Target sequence: MLFVSTIRAMPGKFDETVRMLKHSKIPDGVEIKEFLGLFGKPDAVVVFDARSESLAAEFVSQFGSVAEVSTALAIPVKELKWTR

Starting binder sequence: SGESEIAFILEGFSREEAQRLADELDTALRKLMKEKGYDDDDDDGSLQILYFPLKDDPDKWLIIIIVQIKDEGDVQDYMDAVPDIIEEVLNQ

Here is the predicted structure of the unmutated complex.
């Protein structure tokens, strides 16, 4: 299952959030596809594959004490009928 | 809160294409959301469009469209309509 998470550091937690992003713990069954620091719009974005919603939640929950995290199920548009 | 968020991921653009398409997609998708009766103002964060280069190929850019769907009953409507709008924008 493909997911996109946006990460926005809580006030006063920017440095701690950056440190946690650089040293993030990746559970078995989670694979990072893209991981980018945008620093302000949001502060980071992560595209990742996870075997279950529970594993996706486990991965993103590590940032919950320092950042607001929003996670969406992701749909690669090339798997939709992009033709003609 | 019905926090149904769906992301659509588009690949294979130059930087200039990604920027232009992101602007056109923003316009078209806000029109869709207004037609569905959603608040179409940027301030509520119901539509977010990001674009950035791929890690392994900085000449290739990704567009990510994130839609917050406030009514779970509308999820399928968005799943049906958003790809058609994306295709329309990409084919122009």
């Amino acid at each position: 299952m493909l997911f996109v998470s946006t990460i926005r550091a809580m006030p006063g937690k920017f440095d701690e959030t950056v440190r946690m992003l650089k040293h993030s713990k990746i559970p078995d069954g989670v694979e990072i596809k893209e991981f980018l620091g945008l620093f302000g719009k949001p502060d980071a974005v992560v595209v990742f594959d996870a075997r279950s919603e529970s594993l996706a939640a486990e991965f993103v929950s590590q940032f919950g004490s320092v950042a607001e995290v929003s996670t969406a199920l992701a749909i690669p548009v090339k798997e939709l009928k992009w033709t003609r | 809160s019905g926090e149904s968020e769906i992301a659509f991921i588009l690949e294979g653009f130059s930087r200039e294409e990604a920027q232009r398409l992101a602007d056109e997609l923003d316009t078209a998708l806000r029109k869709l959301m207004k037609e569905k009766g959603y608040d179409d103002d940027d301030d509520d964060g119901s539509l977010q469009i990001l674009y950035f280069p791929l890690k392994d190929d900085p000449d290739k850019w990704l567009i990510i469209i994130i839609v917050q769907i406030k009514d779970e009953g509308d999820v399928q409507d968005y799943m049906d309509a958003v790809p058609d709008i994306i295709e329309e924008v990409l084919n122009q």

The target is an archaeal GYD domain-containing protein, and the binder is a 92-residue minibinder. In the starting complex, binder strand 1 pairs with the target strand running from S70 to P76, with binder A7 and I9 hydrogen bonding to the backbone of target L73, I75 and V77. Binder strand 2 lies against target L36, P42 and V45, while helix 2 reaches target I75 and the following loop at V77, L80 and W82.

All structures and changes in binding described here come from computation, and none has been checked by experiment. Each trial is compared with the baseline, the best design up to that point.

## Trial 1: P83R+I86K

Both mutations are in binder helix 2, where P83 rests against target L80 and I86 against target V77. The variant is expected to be a much weaker binder and is dropped. R83 finds no stable partner, K86 only grazes target K78, and contacts with target A72, P42 and V45 are lost elsewhere. Positive charges probably suit this hydrophobic, lysine-flanked patch poorly.

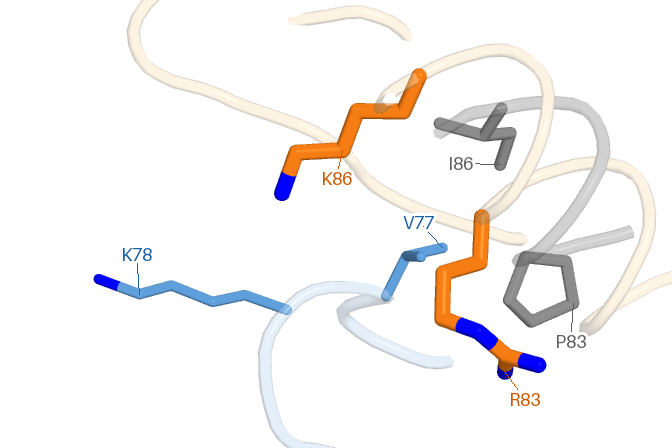
P83R+I86K near target V77 and K78, with old side chains in gray, new ones in orange and target residues in blue. Here and below, any dashes link polar atoms that lie close in one sampled model; some don't hold up in repeat predictions, and the text doesn't count them.

## Trial 2: I9Q+N91T

I9, in strand 1, contacts target L2, V4 and A74 besides pairing through its backbone, whereas N91 in helix 2 just brushes target T83. The result is a far poorer predicted binder and is not kept. No reliable complex emerges, so new contacts cannot be assigned. A polar amide among hydrophobic side chains makes I9Q the likelier cause.

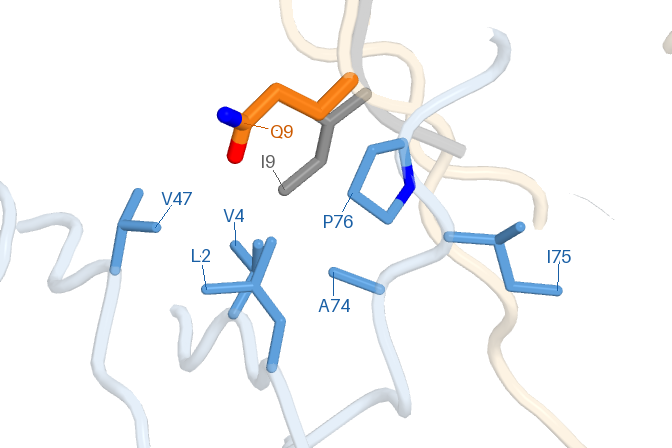
I9Q with target L2, V4, A74 and I75.

## Trial 3: R20Q+K55Q+I64V

R20 in helix 1 has no lasting target contact, loop residue K55 forms a backbone hydrogen bond with target E34, and I64 in strand 3 touches target V4. This design is expected to be a stronger binder and becomes the baseline. Q55 and V64 preserve the old contacts, Q20 lightly touches target R84, and binder E24 gains a salt bridge to R84. Removing the positive charge at position 20 may let R84 approach, although no mutation is tested alone.

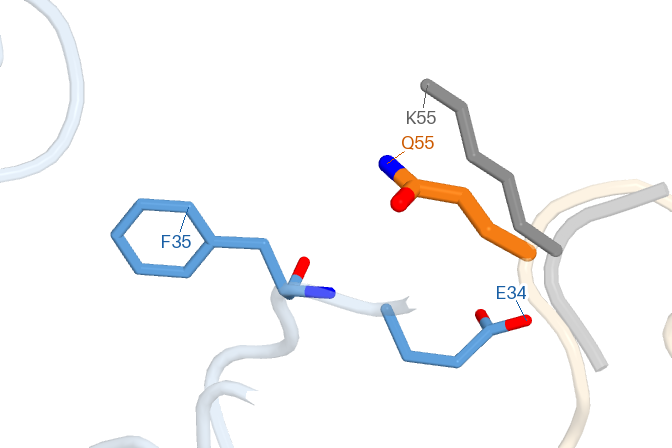
K55Q beside target E34 and F35.

## Trial 4: A7S+I9L+Q48M

A7 contacts target V4 and A74, and I9 contacts these and target L2. Q48, in strand 2, skims target T6 and P42. Together the mutations give a much poorer predicted binder, which is discarded. The binder cannot be placed with confidence. A hydroxyl at position 7 and the loss of beta-branching at position 9 could each disturb the paired strands.

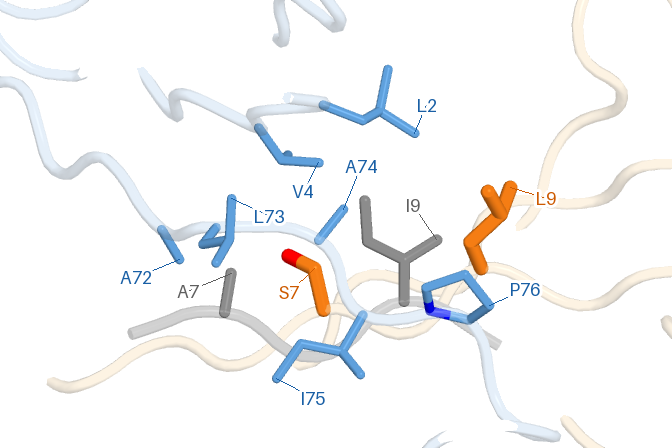
A7S and I9L opposite target L2, V4 and A72 to P76.

## Trial 5: E5R+I86S

E5, in strand 1, hydrogen bonds to target S70 and lies against target A72. I86 touches target V77 and L80 only lightly in this baseline. The variant is expected to be a far weaker binder, and the baseline stands. Its binding mode is unresolved, but a long cation at position 5 or the loss of hydrophobic bulk at position 86 may be responsible.

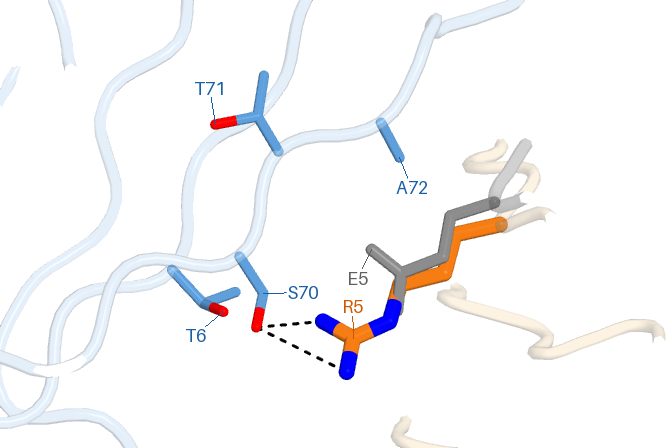
E5R near target T6, S70 and A72.

## Trial 6: L50F+E87D

L50 in strand 2 sits against target P42, and E87 in helix 2 grazes target L80. The pair makes a poorer predicted binder and is rejected. F50 reaches target L38, P42 and V45, and D87 settles against L80, but binder F52 loses V45. The new ring may crowd its aromatic neighbor, so broader contact at one position need not improve the whole interface.

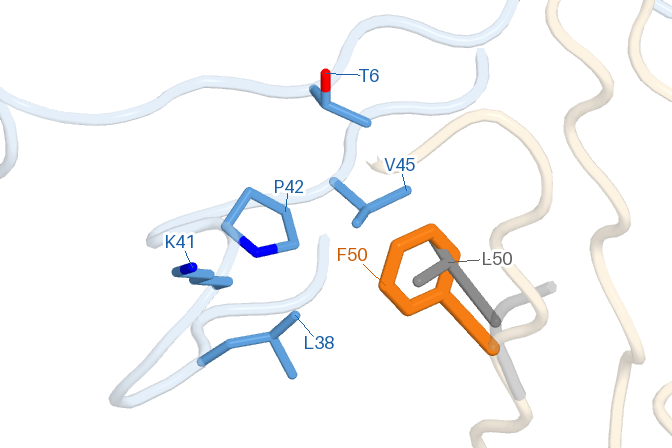
L50F among target L38, P42 and V45.

## Trial 7: I66P+M79A

I66 in strand 3 makes slight contact with target V4, T6 and A72, and M79 in helix 2 leans on target I75. A much weaker binder is expected, so neither mutation is kept. No dependable complex is obtained. Proline lacks a backbone NH and may disrupt the binder's own sheet, while alanine may be too short to reach I75.

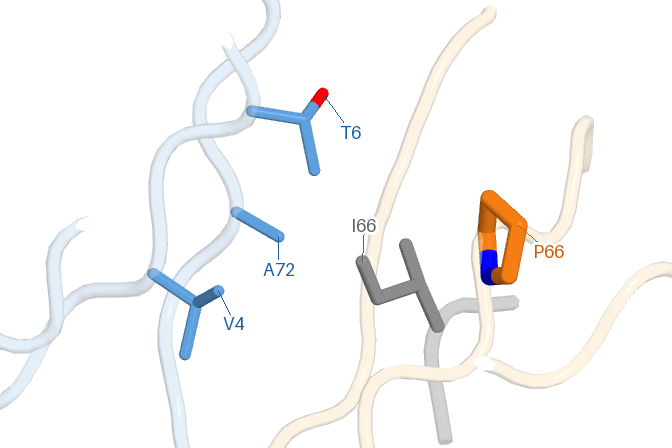
I66P, superposed on the baseline complex, near target V4, T6 and A72.

## Trial 8: I6L+L90M

I6 in strand 1 contacts target I75, and L90 in helix 2 now contacts target L80. The variant is a better predicted binder, and both mutations enter the baseline. L6 retains I75, M90 spans target L80 and W82, and binder F13 also gains contact with W82. Flexible methionine plausibly helps enclose the tryptophan, though I6L may share the credit.

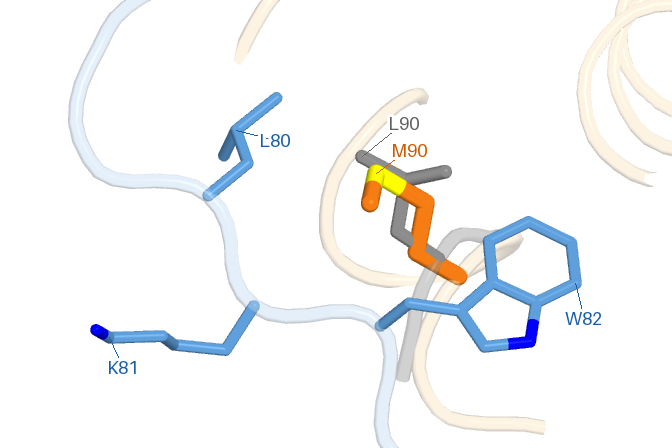
L90M beside target L80, K81 and W82.

## Trial 9: E5D+F13L+M90V

E5 lies against target A72, F13 in strand 1 against target W82, and M90 against target L80 and W82. With all three shortened, the design is expected to be a far weaker binder and is set aside. The binder shifts: D5 hydrogen bonds to target T6 and S70, L13 has no consistent partner, and V90 meets target V77. New contacts form with target K33, K41 and V47, but binder A7 loses its backbone bond to target L73, and binder L6 and F8 leave target I75. Releasing W82 probably contributes to the slippage.

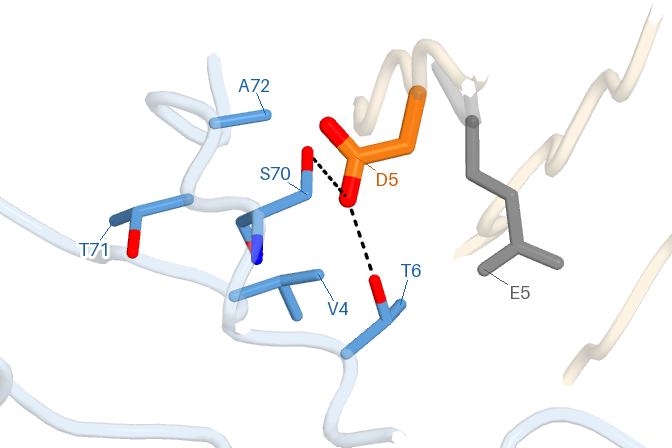
E5D, with the old binder superposed, near target T6, S70 and A72.

## Trial 10: E5K+Q92F

E5 touches target A72, and the C-terminal Q92 rests on target R84. This combination is a much poorer predicted binder and is not retained. K5 keeps A72 and hydrogen bonds to target S70, while F92 forms a backbone hydrogen bond with R84. These contacts do not explain the decline.

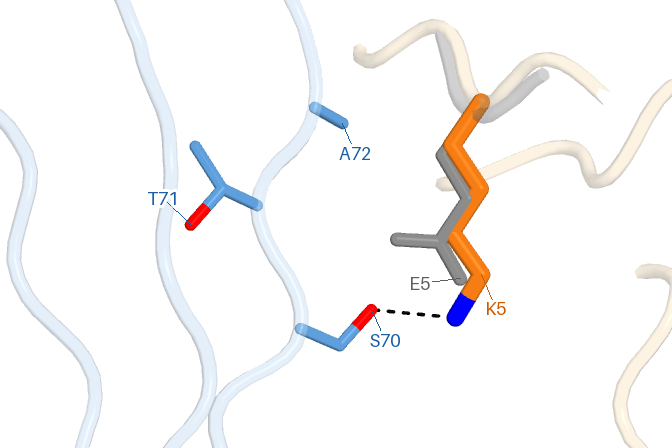
E5K beside target S70, T71 and A72.

## Trial 11: L6M+I86D

L6 contacts target I75, and I86 contacts target V77 and L80. The outcome is a far poorer predicted binder, leaving the baseline in place. M6 keeps I75, but D86 scarcely reaches V77. Although binder P83 gains V77, binder F13 and L21 lose target W82, and the salt bridge from binder E24 to target R84 breaks. A carboxylate on the hydrophobic patch probably loosens the target's C-terminal loop, in line with the other polar replacements at position 86.

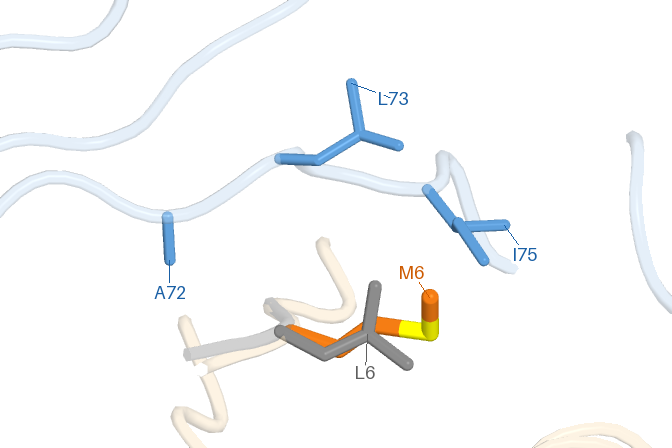
L6M near target A72, L73 and I75.

## Trial 12: E5K+L62Q

E5 sits against target A72, and L62 in strand 3 brushes target E34. The variant is expected to be a much weaker binder and is dropped. It docks differently, with K5 touching target L36 and forming a salt bridge to E34, and Q62 grazing target T6. Both E5K variants fare badly, which casts suspicion on the lysine, although each carries a second mutation.

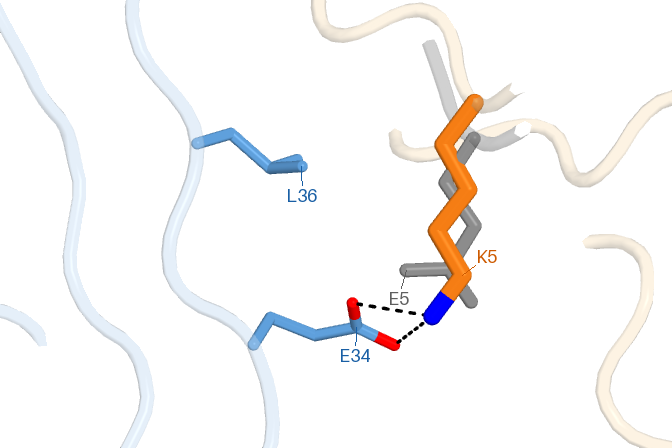
E5K, with the old binder superposed, near target E34 and L36.

## Trial 13: I9V+L54I+P83H

I9 contacts target L2, V4 and A74, loop residue L54 contacts target E34, and P83 lightly touches target V77. The design is a poorer predicted binder and is not adopted. V9 keeps the backbone pairing but loses the side-chain contacts, while I54 and H83 behave like their predecessors. Binder L21, M79 and I86 also lose target W82, I75 and V77, respectively. Looser packing by the helices may account for the decline, which cannot be assigned to one mutation.

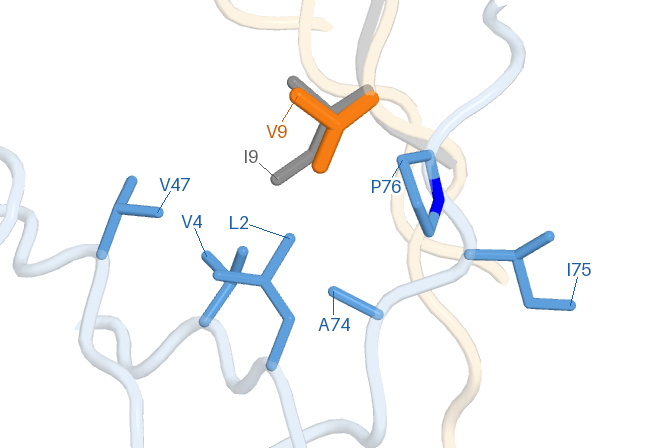
I9V with target L2, V4, A74 and I75.

## Trial 14: E5P+L54K

E5 lies against target A72 and L54 against target E34. A stronger binder is expected from this pair, and it becomes the baseline. P5 keeps A72, and K54 only skims E34, so the contacts offer little explanation. Proline may stiffen the start of strand 1, and lysine may complement the acidic E34 without a fixed salt bridge.

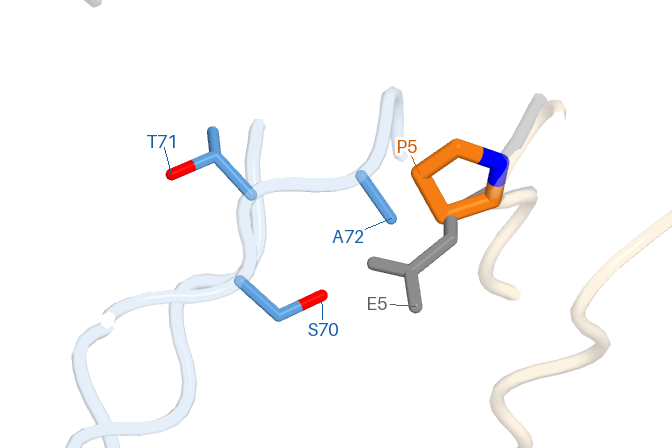
E5P beside target S70, T71 and A72.

## Trial 15: I9V+I66K+M79V

I9 contacts target L2, V4 and A74, I66 grazes target V4, T6 and A72, and M79 contacts target I75. The variant is a comparable predicted binder, so the baseline is unchanged. V9 keeps L2 and the backbone pairing, V79 keeps I75, and K66 lies along target T6, S70 and A72, hydrogen bonding to S70. Binder Q68 also bonds to S70 and binder K54 closes on target E34, but binder F13 loses target W82. Gains and losses may cancel.

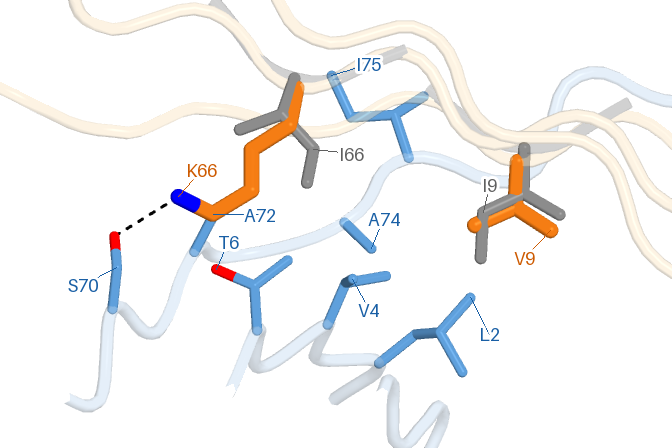
I9V and I66K with target L2, V4, T6, S70 and A72.

## Trial 16: I9V+Q48E

I9 again starts against target L2, V4 and A74, and Q48 brushes target T6, K41 and P42. This design is expected to be neither a stronger nor a weaker binder and is not carried forward. V9 retains only the backbone pairing, E48 forms a salt bridge with target R8, and binder K54 moves against target E34. Valine appears tolerable, perhaps because it remains hydrophobic and beta-branched, suggesting that I9V alone does not explain trial 13.

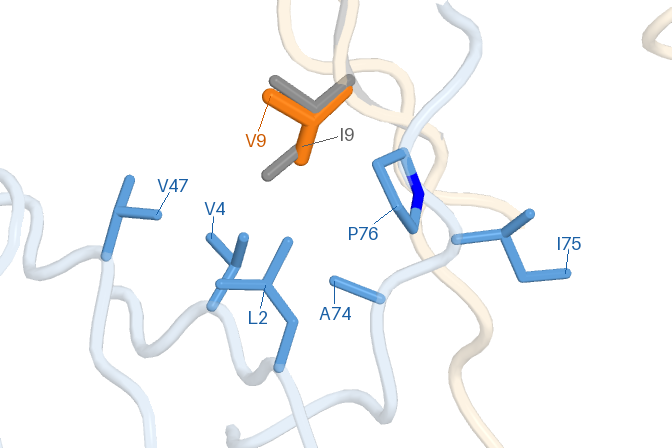
I9V facing target L2, V4, V47 and A74.

## Trial 17: G45K+Q48E

Loop residue G45 has no persistent target contact, and Q48 skims target T6, K41 and P42. Predicted binding is essentially unchanged, and the baseline is kept. K45 finds no stable partner, E48 again pairs with target R8, and binder E87 loses target L80. The salt bridge brings no net gain in either variant, possibly because it competes with solvent.

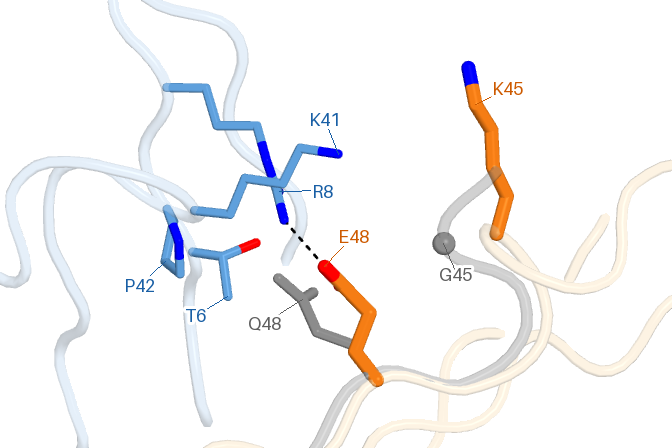
G45K and Q48E with target T6, R8, K41 and P42.

The best design overall is that of trial 14, which carries E5P+I6L+R20Q+L54K+K55Q+I64V+L90M. It is expected to be a much stronger binder than the starting design, and its interface is modelled with confidence.

Final binder sequence: SGESPLAFILEGFSREEAQQLADELDTALRKLMKEKGYDDDDDDGSLQILYFPKQDDPDKWLIVIIVQIKDEGDVQDYMDAVPDIIEEVMNQ

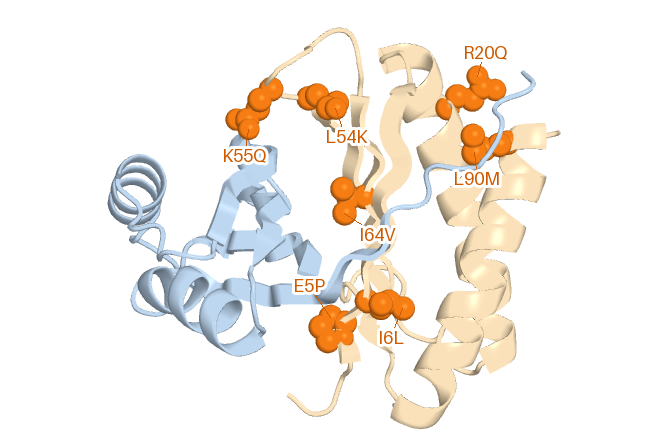
The final complex, with the target in pale blue, the binder in pale orange and side chains that differ from the start as orange spheres.

Against this target, the predictions favor a binder strand paired with the backbone of target L73, I75 and V77. Small, nonpolar A7 and beta-branched I9 face target L2, V4 and A74, while binder L6, F8 and M79 cover target I75. Valine is tolerated at binder positions 9 and 79. Proline suits position 5, whereas variants with arginine, lysine or aspartate there are all much poorer predicted binders.

The target's C-terminal loop favors hydrophobic partners: binder I86 for V77 and L80, M90 for L80 and W82, and F13 and L21 for W82. Binder E24 supplies a counter-charge to target R84. On the other flank, binder L50 and F52 cover target L36, P42 and V45, and binder Q55 hydrogen bonds to target E34 and F35.

Because every trial combines mutations, advice on single positions is inferred. The predictions argue against polar side chains at binder positions 7, 9 and 86, leucine at 9, phenylalanine at 50, proline at 66, and shortening 13 and 90 together. They give more weight to intact strand pairing and hydrophobic coverage than to added polar contacts at the rim.